Q: The target is an SRPBCC domain-containing protein from the Bacteroidota/Chlorobiota group: MKQKNISKDRVLEMTEVFNTTPERLFKAWTNEKDFAAWYGPEGFEVTYCKLDVRVGGHWRAGISTGDGEEYWMEGKYIEIIEGEKLVFTFNDGSENKNPDLDTIVIITFSKSGNQTIMNFNQSVFPAVRDRDSHYGGWASAFECLREHVEN

The starting minibinder is: SVYDKIQEVIDRLAKRDDEDSKRRAEELRVGLEELKKAVTSLGVQFTLFKLVKALKLVEKEGNEADEEDIELIKEVEQILKKMIINIMFYNEN

Every structure here is predicted, and every verdict on binding is computed from those structures, not measured.

With Q to K at position 45, K to R at 53 and K to A at 81, is the binder a weaker or stronger partner?

A: Much weaker, the prediction suggests, with no reliable placement on the target. Originally, Q45 in binder helix 3 hydrogen-bonds to target D132's backbone, and K81 in helix 4 to the backbone of target G43 and T65. Losing those bonds may be responsible.

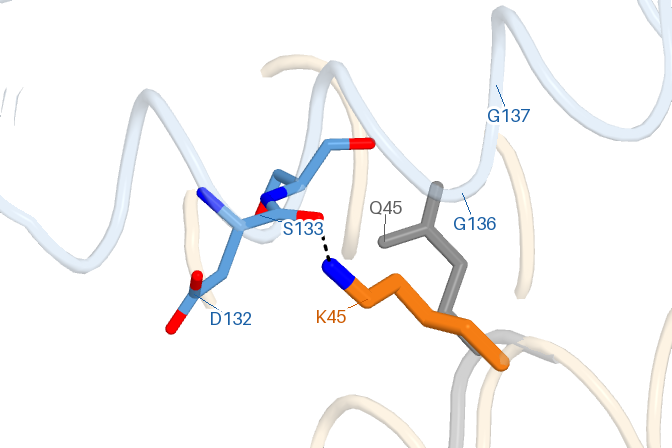
Q to K at position 45 near target D132 and S133, with the old side chain gray, the new orange and target residues blue. These views use one predicted model apiece and draw its polar contacts as dashes; the discussion ignores those that don't recur across predictions.

Q: Does K to L at position 53, K to H at 56 and Q to M at 78 make a stronger or weaker binder than the baseline, still the starting design?

A: Far weaker, as modelled. In helix 3, L53 still touches target E42, but H56 leaves target G43. In helix 4, M78 trades a hydrogen bond to target T65 for packing. Removing positive charge near E42 may hurt.

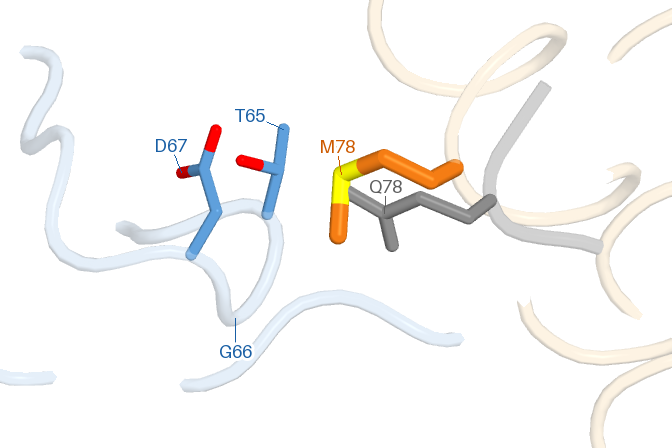
Q to M at position 78, beside target T65, G66 and D67.

Q: Which way does binding move with F to L at position 49, K to R at 81 and I to V at 84?

A: Sharply downward in the prediction, which finds no convincing complex. Helix 3's F49 covers target P41, G136, G137 and S140, and helix 4's I84 meets target F44. Smaller replacements may leave gaps.

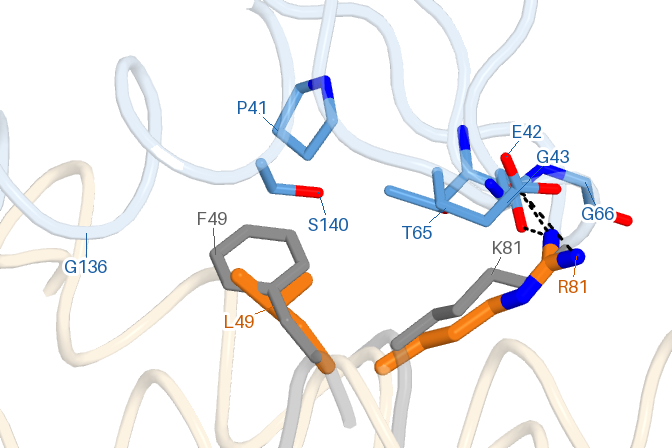
K to R at position 81 and F to L at 49, near target P41, G43 and T65.

Q: What happens to affinity with L to Q at position 42, K to L at 81 and I to E at 85?

A: Predicted affinity falls steeply, and the binder's placement becomes uncertain. Helix 3's L42 normally rests against target D132 and Y135, and helix 4's I85 against target F44, T65 and Y71. Polar replacements probably suit these aromatic patches poorly.

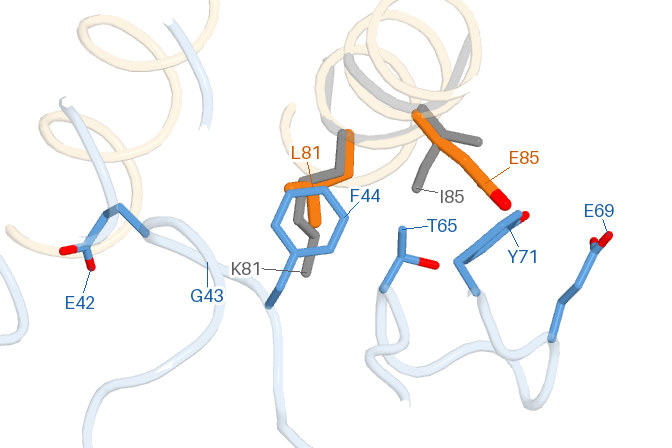
I to E at position 85 and K to L at 81, overlaid on the baseline pose near target F44, T65 and Y71.

Q: If the binder carried R to E at position 23, F to K at 49 and K to S at 53, would binding strengthen?

A: No, it is expected to weaken greatly, with no settled pose. R23, in helix 2, has no lasting target contact, so likelier causes are the charge replacing F49's ring or the loss of K53 beside target E42.

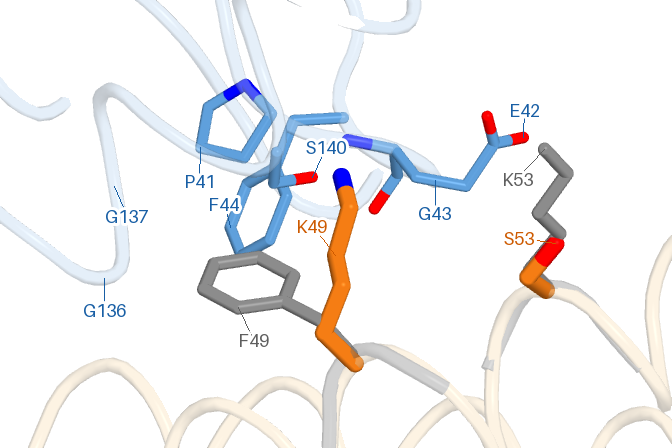
F to K at position 49 and K to S at 53, overlaid on the baseline pose near target P41 and E42.

Q: Is a variant with I to M at position 85, M to D at 88 and Y to F at 90 a weaker or stronger partner?

A: Much weaker, it appears from the model, which cannot place it confidently. Binder loop residue Y90 only grazes target Y71, whereas helix 4's M88 lies against target P41. A short, charged aspartate plausibly fits that nonpolar ring badly.

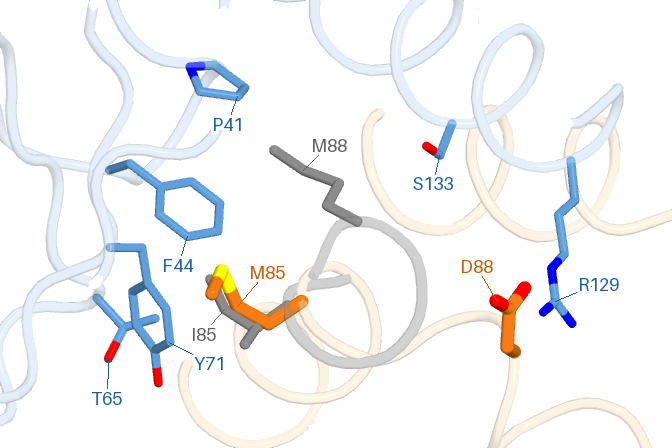
I to M at position 85 and M to D at 88, overlaid on the baseline pose near target P41, F44 and Y71.

Q: With F to W at position 46, F to I at 49 and F to V at 89, is binding stronger or weaker than the baseline's?

A: Far weaker by prediction, without a dependable pose. Helix 3's F46 had met target Y135, G136 and A139, and helix 4's F89 target I63, Y71 and M73. All three replacements are hydrophobic, suggesting that shape matters too.

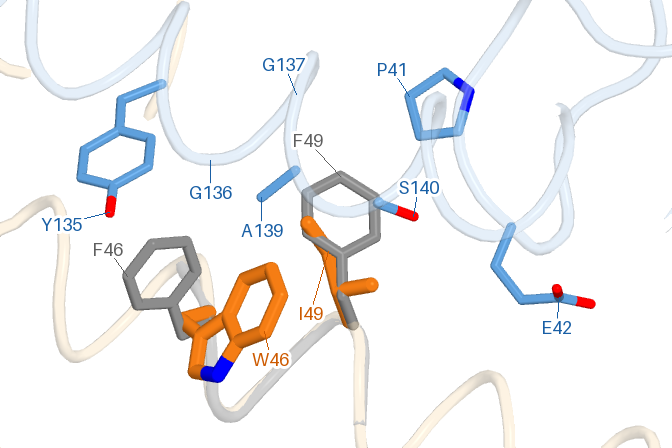
F to I at position 49 and F to W at 46, overlaid on the baseline pose near target P41, Y135 and G136.

Q: In which direction do F to S at position 49, K to L at 56 and K to H at 81 take binding?

A: Steeply downward, as computed, leaving the new contacts unresolved. Serine probably cannot cover the flat patch at target G136 and G137, and histidine may miss the backbone that binder K81 reaches.

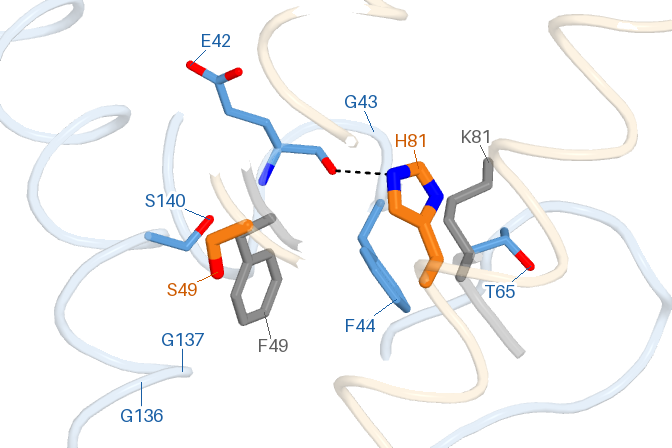
K to H at position 81 and F to S at 49, near target G43, T65 and G136.

Q: How does affinity respond to Q to M at position 45, K to E at 56 and K to E at 82?

A: Modelled affinity drops heavily, and no clear pose emerges. Helix 4's K82 had formed salt bridges with target D67 and E69, and binder K56 sat by target G43, next to E42. These acidic loops probably repel the new glutamates.

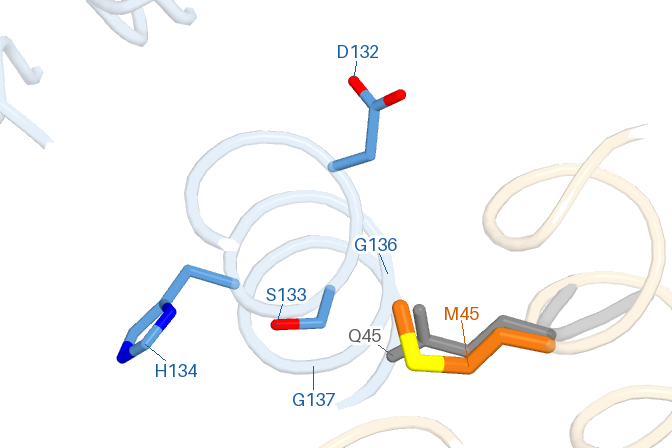
Q to M at position 45, overlaid on the baseline pose near target D132, S133 and G136.

Q: Would Q to M at position 45, K to R at 53 and K to R at 56 strengthen binding?

A: Yes, it is predicted to strengthen, and this becomes the baseline. M45 gives up the hydrogen bond to target D132 but stays against S133 and G136. Both arginines form salt bridges with target E42, a plausible source of the gain, though this step isolates no substitution.

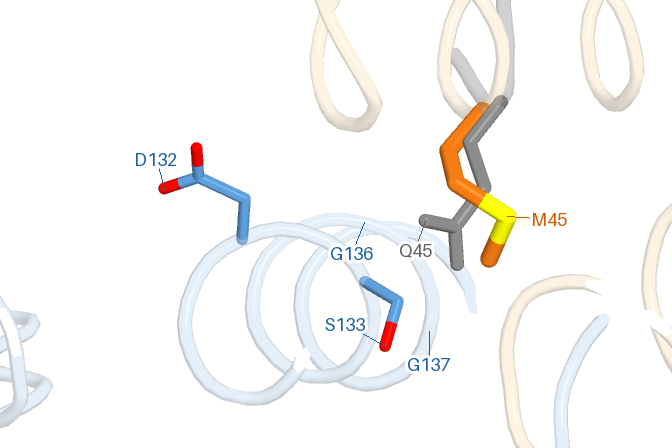
Q to M at position 45, beside target D132, S133 and G136.

Q: Do G to L at position 31, F to K at 49 and R to K at 56 give a weaker or stronger partner?

A: Much weaker, the model indicates, with no trustworthy placement. G31, in helix 2, has no stable target contact. Lysine again replaces the F49 ring, which may matter more, and might not preserve R56's bridge to target E42.

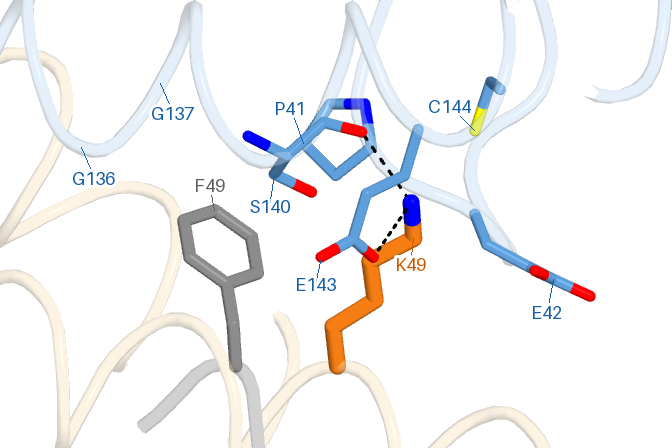
F to K at position 49, near target P41, G136 and S140.

Q: Is the binder stronger or weaker than the baseline with M to E at position 45, F to Y at 46 and Y to F at 90?

A: Far weaker, by computation. Both aromatic positions keep their partners. E45 hydrogen-bonds to target S133's backbone but leaves G136, and binder L42 loses target D132. Repulsion between E45 and D132 is possible, but the contacts hardly explain so large a drop.

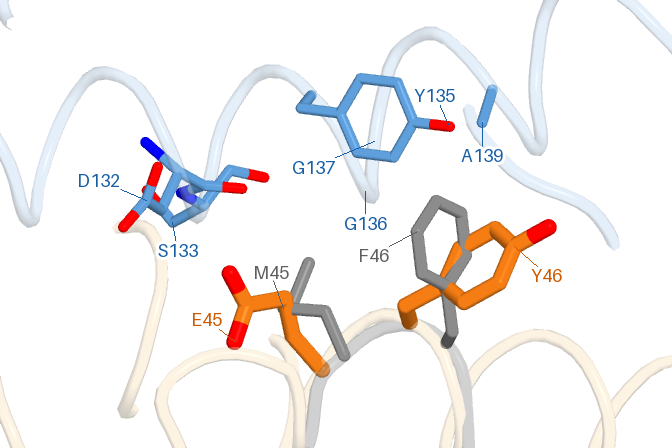
F to Y at position 46 and M to E at 45, near target D132, S133 and Y135.

Q: Which way does binding go with M to Q at position 45, K to A at 81 and N to E at 91?

A: Far downward in the prediction, with the pose undetermined. Q45 restores the starting residue, but alanine cannot make K81's hydrogen bonds. Binder loop residue N91 had bonded to target D130, which may repel glutamate.

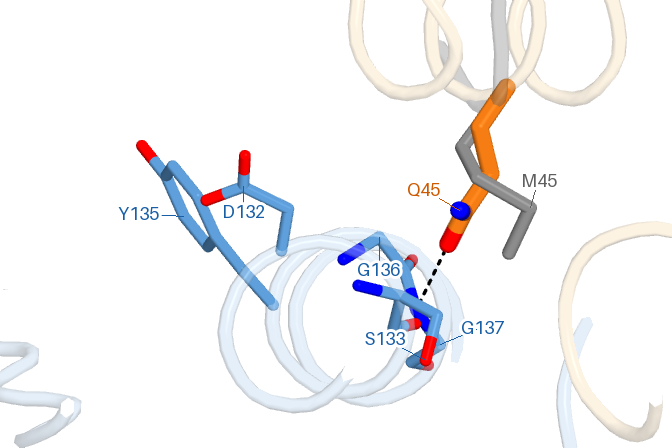
M to Q at position 45, near target D132, S133 and G136.

Q: What happens to affinity with Y to E at position 3, L to I at 48 and I to V at 85?

A: Predicted affinity rises, and all three join the baseline. Positions 3 and 48, in helices 1 and 3, make no persistent target contact before or after. V85 keeps target F44 and Y71. Binder V52 gains target E42, M88 regains P41 and R53 bridges to E147, while F49 loses G136 and G137. The helices may be resettling, though the cause is unclear.

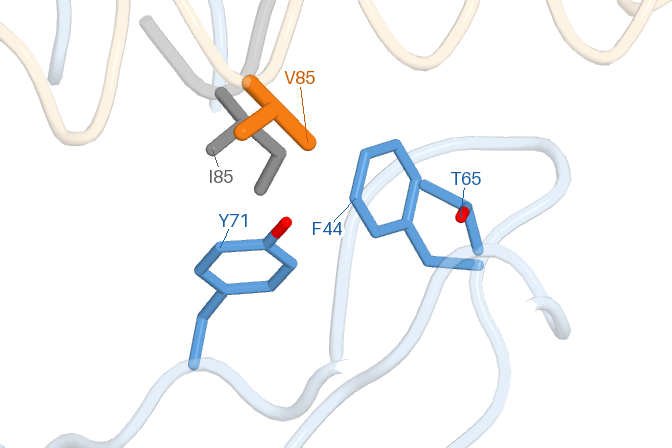
I to V at position 85, near target F44, T65 and Y71.

Q: If the binder carried F to L at position 46, V to L at 52 and N to L at 63, would binding strengthen?

A: Yes, it is expected to, so these are kept. L46 only brushes target Y135 and A139, where phenylalanine packed. Helix 3's L52 stays against target E42, and loop position 63 still lacks a steady contact. Binder F49 gains target E42 and G136, and R56 bridges to E147, perhaps outweighing R53's lost bridge to E42 and Q78's lost bond to T65.

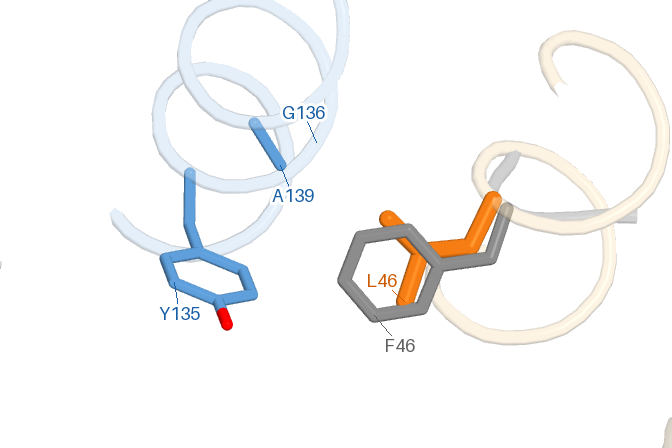
F to L at position 46, near target Y135, G136 and A139.

Q: Which design is best overall, and what does this target want?

A: This baseline, predicted to bind far better than the start: SVEDKIQEVIDRLAKRDDEDSKRRAEELRVGLEELKKAVTSLGVMLTIFKLLRALRLVEKEGLEADEEDIELIKEVEQILKKMIVNIMFYNEN

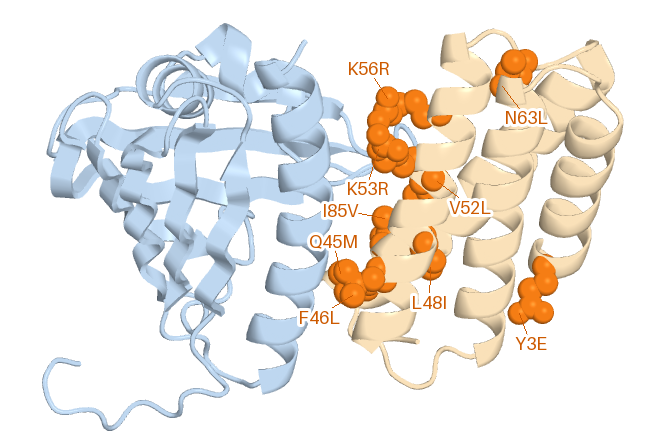
The final complex, with the target pale blue, the binder pale orange and side chains that differ from the start as orange spheres.

A: The predictions favor two hydrophobic faces on the binder. In helix 3, L42, M45 and aromatic F49 cover the target helix from D132 to S140, while position 46 needs no ring. In helix 4, I84, V85, M88 and F89 gather around target F44. They also favor arginines at 53 and 56 facing target E42 and E147, lysine at 81 against target G43 and T65, and N91 beside target R129.

They disfavor replacing F49 or K81, and placing acidic residues at binder positions 45, 56, 82, 85, 88 or 91. Because substitutions always come in groups here, each single-position preference remains an inference.